# Side-chain replacements in a minibinder against a helix-turn-helix protein

The target is a helix-turn-helix protein, or possibly one domain of it. The site considered here is a largely helical surface with adjoining loops, where small and nonpolar side chains lie among charged ones.

Target sequence: MSGLGKKRSKFGTFVDMNGISQKDLCDATGLNKKTLSRICNEDDASLRAITRQALIEAVRELTGNQRVKEADFWDV

Starting sequence of the 94-residue minibinder: SAEDAVELTIARFRLAAHLPKRRLEQMIEAARRGGPASVPEMRRMIRDLQRRGLARIEEIRREPGMTPEAIEKIEARLRKTRREMEEALRRFLQ

This is the structural model for those sequences.
Amino acid sequence: MSGLGKKRSKFGTFVDMNGISQKDLCDATGLNKKTLSRICNEDDASLRAITRQALIEAVRELTGNQRVKEADFWDV
Amino acid sequence: SAEDAVELTIARFRLAAHLPKRRLEQMIEAARRGGPASVPEMRRMIRDLQRRGLARIEEIRREPGMTPEAIEKIEARLRKTRREMEEALRRFLQ
């Protein structure tokens, strides 16, 4: 039952593994800290399509990895 | 939708403005650790942000569906980013 106590979402794990700070992500996306906290901690956070696209574009630029896709993090 | 397209344009502008600031901050951090530093290059980055940002805003003004409110958001973002970069450089030079 380890899934009930998850600390990070798939997106949050990716952000952590790539050393992207919360401040960097807030500044890059314009999303507030509370919203980003939910996105990074909950796999089932409800996200608009344009929010998912903005997040993907941000992490591609911040990591230099253009192969990152929405499907890596979310079931859309 | 036209509103979604405008929102995405604003998000992309924000990201584009953030990247030069992030690079400037990285250059300052490296210099503080004893790495190479070029104040003229750092100042040039701030001027380039302003020049490229203003040019991009002029392109965006001509996009269909663009509103005065959206333009003000990206103008305010450019001013904010430029001020933040200038402050970071000022602190480094003190």
């Amino acid at each position: 039952m380890s899934g009930l106590g998850k600390k990070r979402s798939k997106f949050g794990t990716f952000v952590d593994m790539n050393g992207i700070s919360q401040k960097d992500l807030c500044d890059a996306t314009g999303l507030n800290k509370k919203t980003l906290s939910r996105i990074c901690n909950e796999d089932d956070a409800s996200l608009r399509a344009i929010t998912r696209q903005a997040l993907i574009e941000a992490v591609r630029e911040l990591t230099g990895n253009q192969r990152v896709k929405e499907a890596d993090f979310w079931d859309v | 939708s036209a509103e979604d397209a405008v929102e995405l344009t604003i998000a992309r502008f924000r990201l584009a403005a953030h990247l030069p600031k992030r690079r400037l901050e990285q250059m300052i951090e490296a210099a503080r650790r004893g790495g190479p530093a070029s104040v003229p290059e750092m100042r040039r980055m701030i001027r380039d942000l302003q020049r490229r940002g203003l040019a991009r805003i002029e392109e965006i003004r001509r996009e269909p569906g663009m509103t005065p409110e959206a333009i003000e958001k990206i103008e305010a973002r450019l001013r904010k980013t430029r001020r933040e970069m200038e402050e970071a450089l000022r602190r480094f030079l003190q």

The binder initially engages the target through helix 1. The early turns face target R48, I50 and Q53, the middle meets A28 to G30 along with E57 and A58, and the later turns reach D24, D27, E61 and L62. All structures and outcomes come from computational prediction, and real binding may differ. Each round modifies the best design so far, called the template, and its replacements are kept only if the variant improves on that design.

## Round 1: A11H

Binder A11, in helix 1, only grazes target A54. With histidine in its place, the design is a better predicted binder and becomes the template. H11 rests against A54 and forms a hydrogen bond to the backbone of target T29. The larger side chain probably spans a gap that alanine leaves open, linking two parts of the site.

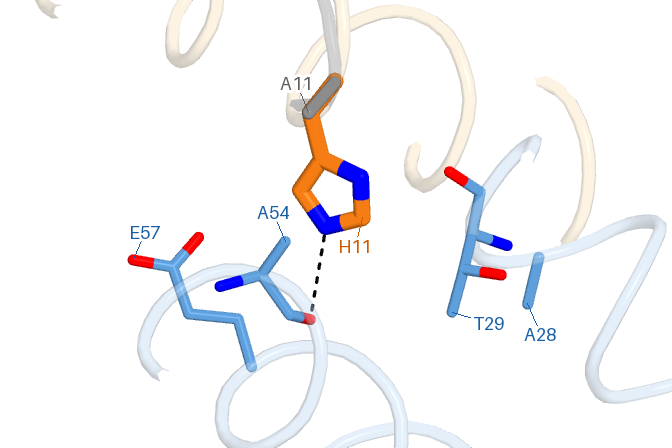
A11H beside target A28, T29, A54 and E57, with the old side chain in gray, the new one in orange and target residues in blue. Here and below, any dashes link polar atoms that lie close in one sampled model; the discussion ignores those that don't recur across predictions.

## Round 2: R22I

Binder R22 forms a salt bridge with target D24 and lies against D24 and L62. Replacing it with isoleucine sharply decreases predicted affinity. The variant cannot be placed reliably on the target, plausibly because a short, uncharged side chain offers neither the reach nor the charge that D24 favors.

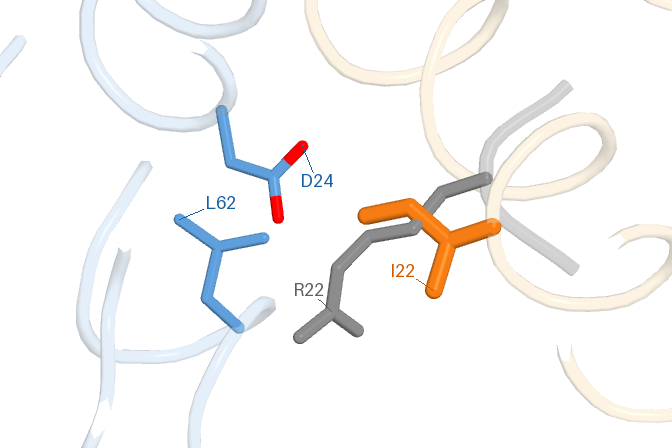
R22I with target D24 and L62.

## Round 3: R14I and L15H

In the template, binder R14 hydrogen-bonds to the backbone of target D27 and touches G30, while binder L15 contacts target E57, A58 and E61. The double replacement gives a much poorer predicted binder, with no dependable binding geometry. A polar ring may be unsuitable beside the methyl group of A58, but this round cannot separate the two changes.

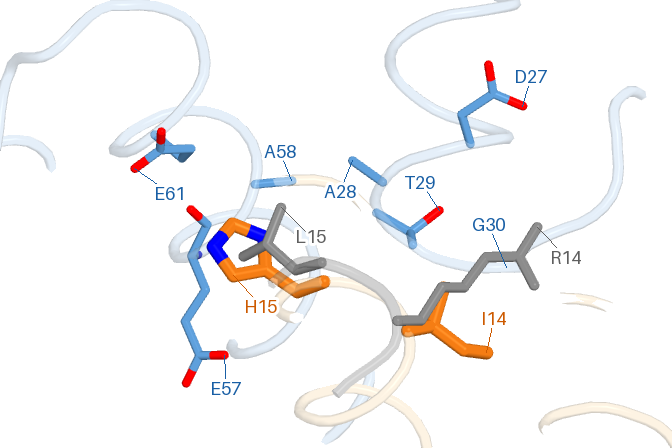
R14I and L15H with target D27 to G30, E57, A58 and E61.

## Round 4: L19A and D48E

Binder L19 leans on target E61, whereas binder D48, in helix 2, has no persistent contact with the target. Predicted affinity decreases greatly when both are replaced. A19 scarcely reaches E61, and E48 remains unengaged. Binder R14 and H18 also lose their hydrogen bonds to target D27 and D24, and binder R22 no longer fits closely against D24. Leucine may steady this end of the interface, although a contribution from D48E cannot be excluded.

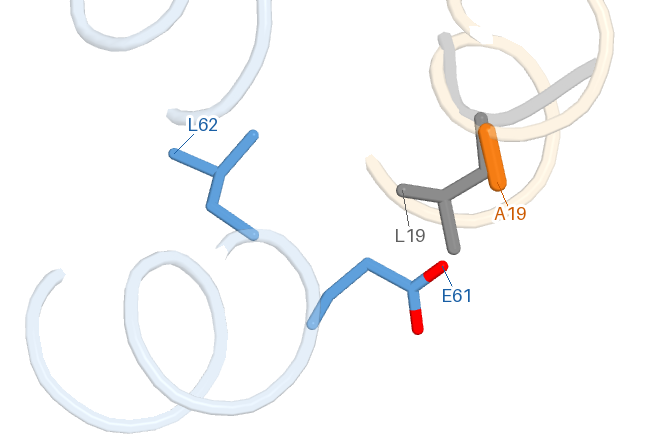
L19A with target E61 and L62.

## Round 5: L8M and H18F

Binder L8 contacts target I50 and Q53. Further along helix 1, H18 hydrogen-bonds to target D24 and lies over D27 and A28. Together, the replacements increase predicted affinity, and both enter the template.

M8 keeps the leucine's partners and adds target A54. F18 gives up the hydrogen bond but covers target D24, D27, A28 and L62, while binder R22 loses its close packing with D24. Broader nonpolar contact probably outweighs these losses, though neither replacement can be credited alone.

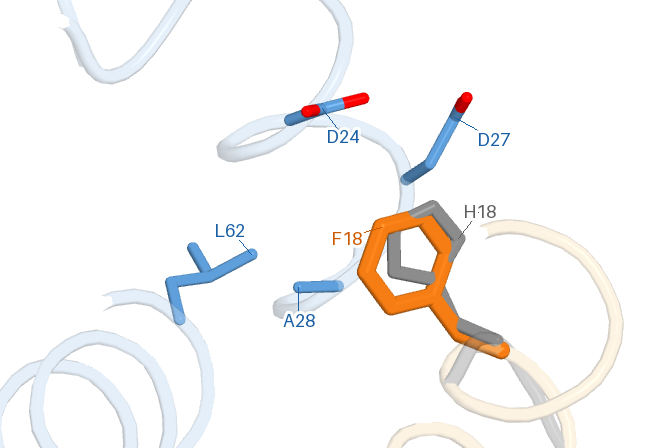
H18F with target D24, D27, A28 and L62.

## Round 6: H11I and R14F

In this template, binder H11 touches target A54 and directs its hydrogen bond to that residue's backbone. Binder R14 still engages the backbone of target D27 and meets G30. The variant is a far poorer predicted binder.

I11 and F14 stay against A54 and G30, respectively, but neither side chain can hydrogen-bond. The salt bridge from binder R22 to target D24 disappears, as does the packing of binder R12 with target E57. New hydrogen bonds, from the binder's L15 backbone and R77 to the target backbone at A28 and D27, apparently do not compensate.

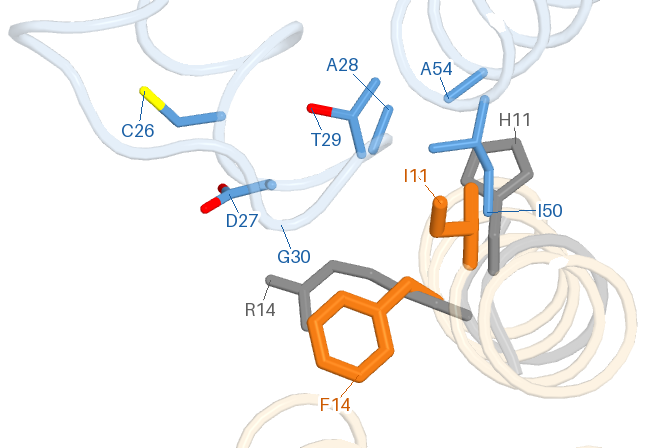
H11I and R14F with target C26 to G30, I50 and A54.

## Round 7: E7P and F18I

Binder E7 pairs with the positive charge of target R48 and touches I50, and binder F18 covers target D24, D27, A28 and L62. Predicted affinity decreases steeply with these replacements, and no reliable complex emerges. Proline removes the charge and may distort helix 1, while isoleucine lacks the broad face of the ring. Either could be responsible.

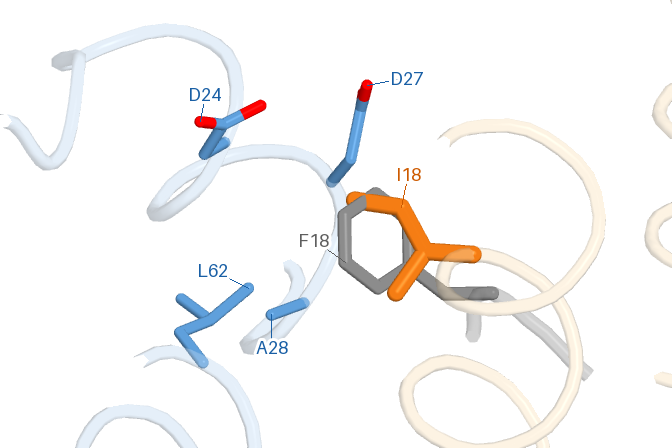
F18I with target D24, D27, A28 and L62.

## Round 8: L19F and R22D

Binder L19 adjoins target E61, and binder R22 makes a salt bridge to target D24 while touching L62. Replacing both yields a much poorer predicted binder whose position on the target is uncertain. Aspartate is likely to be repelled by D24, consistent with the cost of removing arginine in round 2. The bulkier F19 may add crowding.

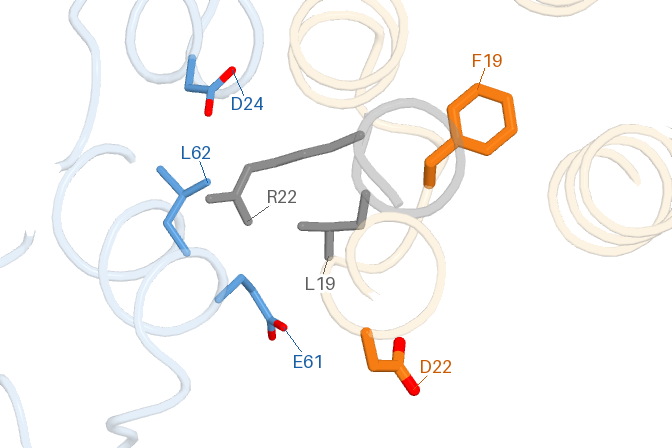
L19F and R22D, with the variant laid onto the template's pose, near target D24, E61 and L62.

## Round 9: E7F and L19I

This round replaces binder E7, the partner of target R48 and I50, and binder L19, the partner of target E61. There is a large decrease in predicted affinity. F7 meets target I50 and A54 but forfeits the salt bridge, and I19 has no lasting contact. The binder shifts, losing R12's packing with target E57 and R14's hydrogen bond to target D27. The original side chains may help hold helix 1 in register.

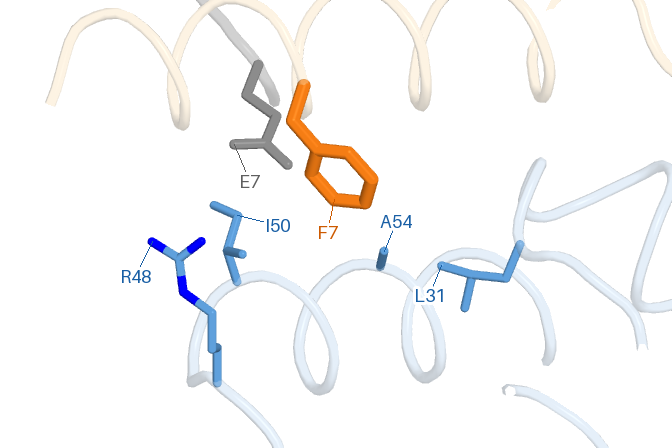
E7F with target L31, R48, I50 and A54.

## Round 10: R14I and P20A

Binder R14 contacts target G30 and hydrogen-bonds to the D27 backbone, while P20, also in helix 1, makes no consistent target contact. The resulting design is a better predicted binder, so both replacements are carried forward.

I14 retains the G30 contact, and R77, from binder helix 3, now supplies a hydrogen bond to the D27 backbone. Binder L15 trades target E61 for A28. Removing proline may regularize helix 1, but its effect is not isolated. That R14I is tolerated here points toward L15H as the liability in round 3, albeit in a different template.

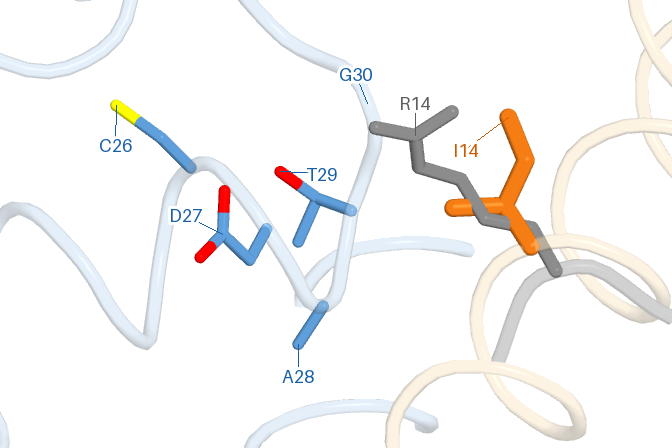
R14I with target C26 to G30.

## Round 11: L15H and R77E

Binder L15 now sits among target A28, E57 and A58, and binder R77 bonds to the backbone of target D27. With histidine and glutamate at these positions, predicted affinity decreases sharply, and the binding arrangement is unresolved. This second setback involving L15H suggests that the two alanines favor a nonpolar neighbor. However, E77 also removes a hydrogen-bond donor and brings negative charge toward an acidic patch.

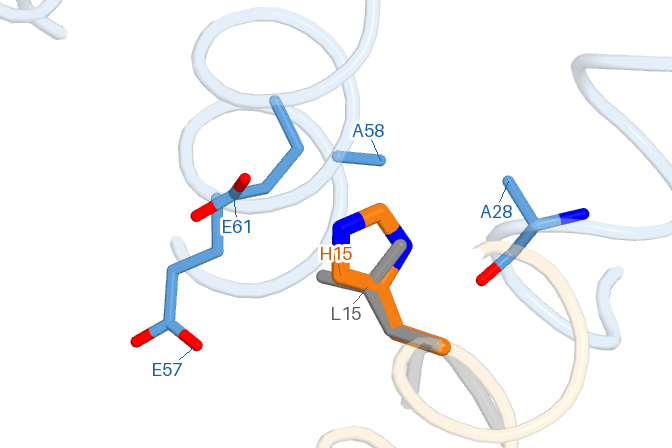
L15H, with the variant laid onto the template's pose, near target A28, E57, A58 and E61.

## Round 12: D4I

Near the start of helix 1, binder D4 only brushes target R48 and I50 in the current template. Isoleucine leaves predicted affinity essentially unchanged and is not retained. I4 makes marginal contact with I50, and binder M8 loses its contact with target A54. Position 4 seems too peripheral for this change in chemistry to matter much.

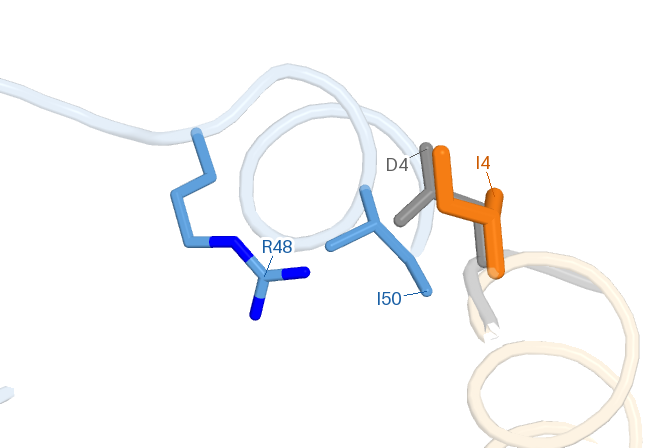
D4I with target R48 and I50.

## Round 13: K21D

Binder K21 forms a salt bridge with target D27 but also lies near the like charge of target K23. The aspartate variant is a comparable predicted binder, and the template keeps its lysine. D21 has no stable partner on the target. Losing an attraction and a repulsion together may leave little net effect.

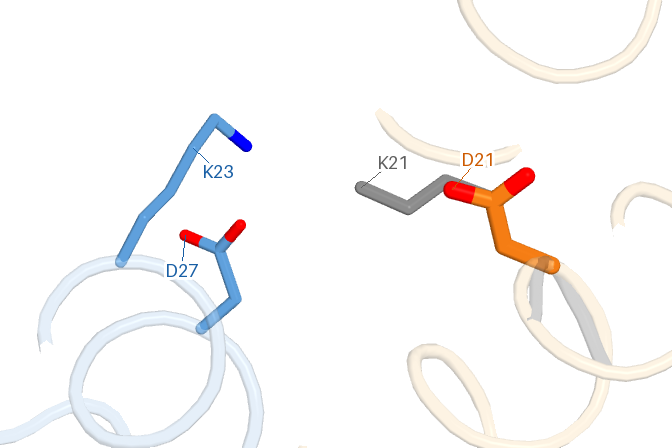
K21D with target K23 and D27.

## Round 14: F18I and R77L

Binder F18 spans target D24, D27, A28 and L62, and binder R77 donates a hydrogen bond to the D27 backbone. Two aliphatic replacements make the design a far poorer predicted binder. No trustworthy placement is obtained, so contacts cannot explain the result directly, but both changes would be expected to weaken the hold around D27.

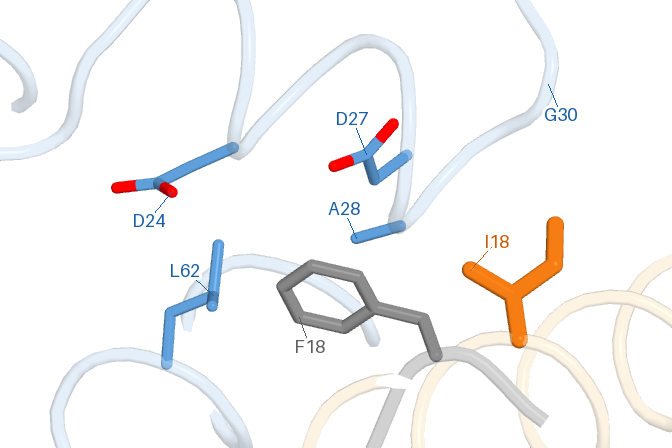
F18I with target D24, D27, A28, G30 and L62.

## Round 15: I14N and F18H

Polar side chains replace binder I14, which rests on target G30, and binder F18, which extends from the target's D24 patch to L62. Predicted affinity decreases greatly. N14 only skims target D27 to G30, and H18 keeps D24, D27 and A28 but misses L62. Binder D4 gains contact with target I50, and binder L15 gains contact with target E61 and a backbone hydrogen bond with A28. These additions seem insufficient to offset the lost nonpolar coverage.

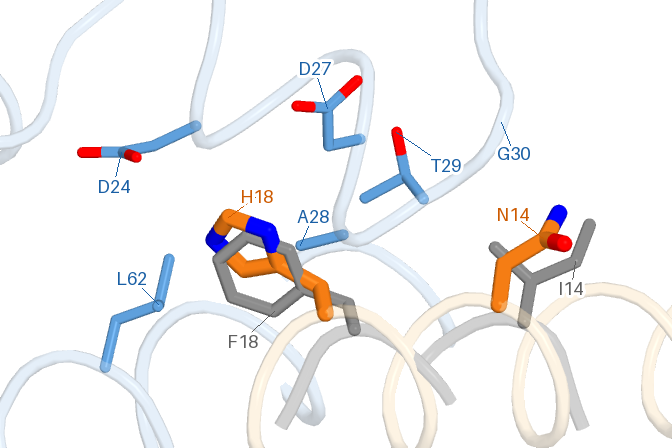
I14N and F18H with target D24, D27 to G30 and L62.

## Round 16: F18I and K80I

Binder F18, lying across target D24, D27, A28 and L62, is replaced together with K80, a helix 3 residue in faint contact with target D27. The result is a much poorer predicted binder.

I18 falls short of L62, and I80 makes no sustained contact. Binder H11 and I14 turn from target T29 and G30 to A28, binder L15 loses target E57, and binder D4 gains target I50. Every variant containing F18I fares badly, which suggests that the ring's reach matters, although F18I is never tested alone.

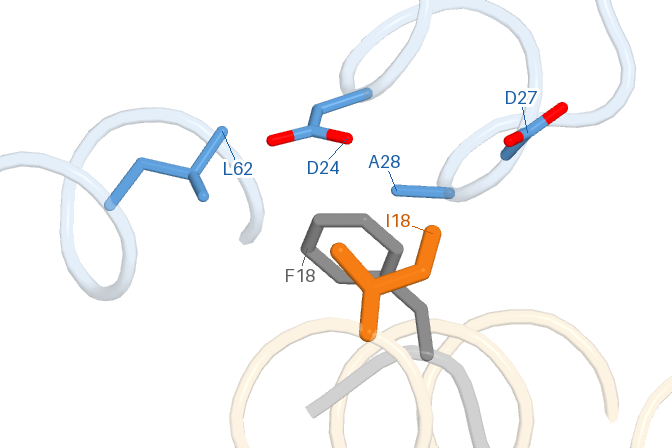
F18I beside target D24, D27, A28 and L62.

## Round 17: L15K

Lysine replaces binder L15, which nestles against target A28, E57 and A58. This single change strongly decreases predicted affinity. K15 forms a salt bridge with E57 and touches target E61, but leaves both alanines. The new charge pair is probably worth less than the nonpolar fit it displaces, an interpretation that also suits the L15H variants.

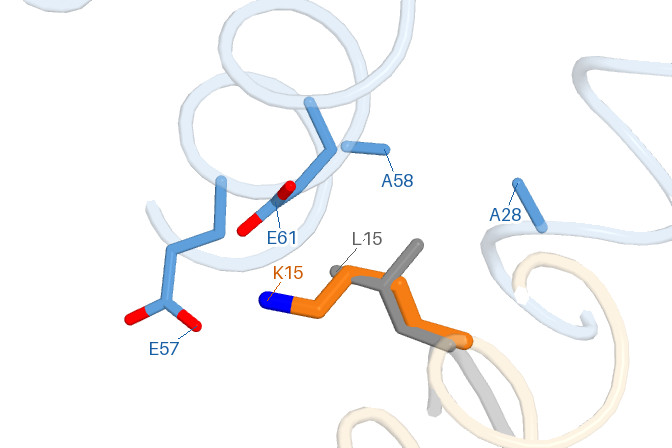
L15K with target A28, E57, A58 and E61.

## The resulting design: L8M, A11H, R14I, H18F and P20A

The best design is the template established in round 10. It is a far better predicted binder than the starting design, and its interface is modelled with confidence.

Final sequence: SAEDAVEMTIHRFILAAFLAKRRLEQMIEAARRGGPASVPEMRRMIRDLQRRGLARIEEIRREPGMTPEAIEKIEARLRKTRREMEEALRRFLQ

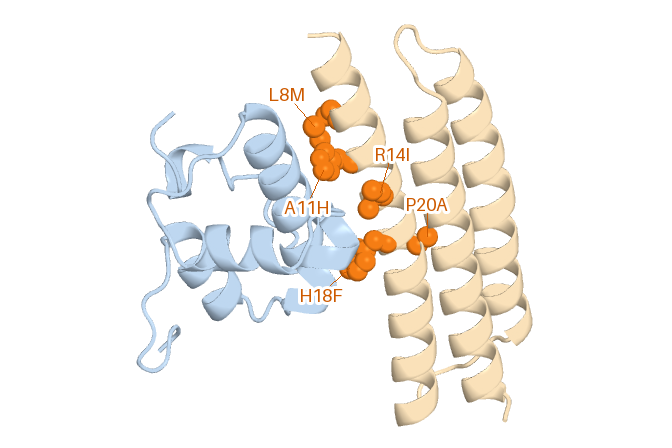
The final complex, with the target in pale blue, the binder in pale orange and side chains that differ from the start as orange spheres.

## What the predictions favor

Binder helix 1 carries the interface, and the predictions favor a mostly nonpolar center. Leucine suits position 15, against target A28 and A58, and phenylalanine suits position 18, where it reaches target L62. Histidine at 11, the only improvement isolated by a single replacement, combines contact at target A54 with a hydrogen bond to the target backbone. Methionine at 8, isoleucine at 14 and alanine at 20 belong to favorable pairs, so their individual value is less certain.

Around this center, the favored binder keeps E7 opposite target R48, R12 opposite target E57 and L19 against target E61, with R77 reaching the backbone of target D27 from helix 3. Arginine is also preferred at 22, where it pairs with target D24 in earlier templates and hydrogen-bonds to the L62 backbone in the final one. Binder positions 4 and 21 tolerate the replacements tried.

The predictions argue most directly against lysine at 15 and isoleucine at 22. Paired replacements also caution against histidine at 15, a smaller side chain at 18, an acid at 22, and giving up E7, H11 or L19. On this surface, a new salt bridge or hydrogen bond should not be expected to repay the loss of a close nonpolar fit.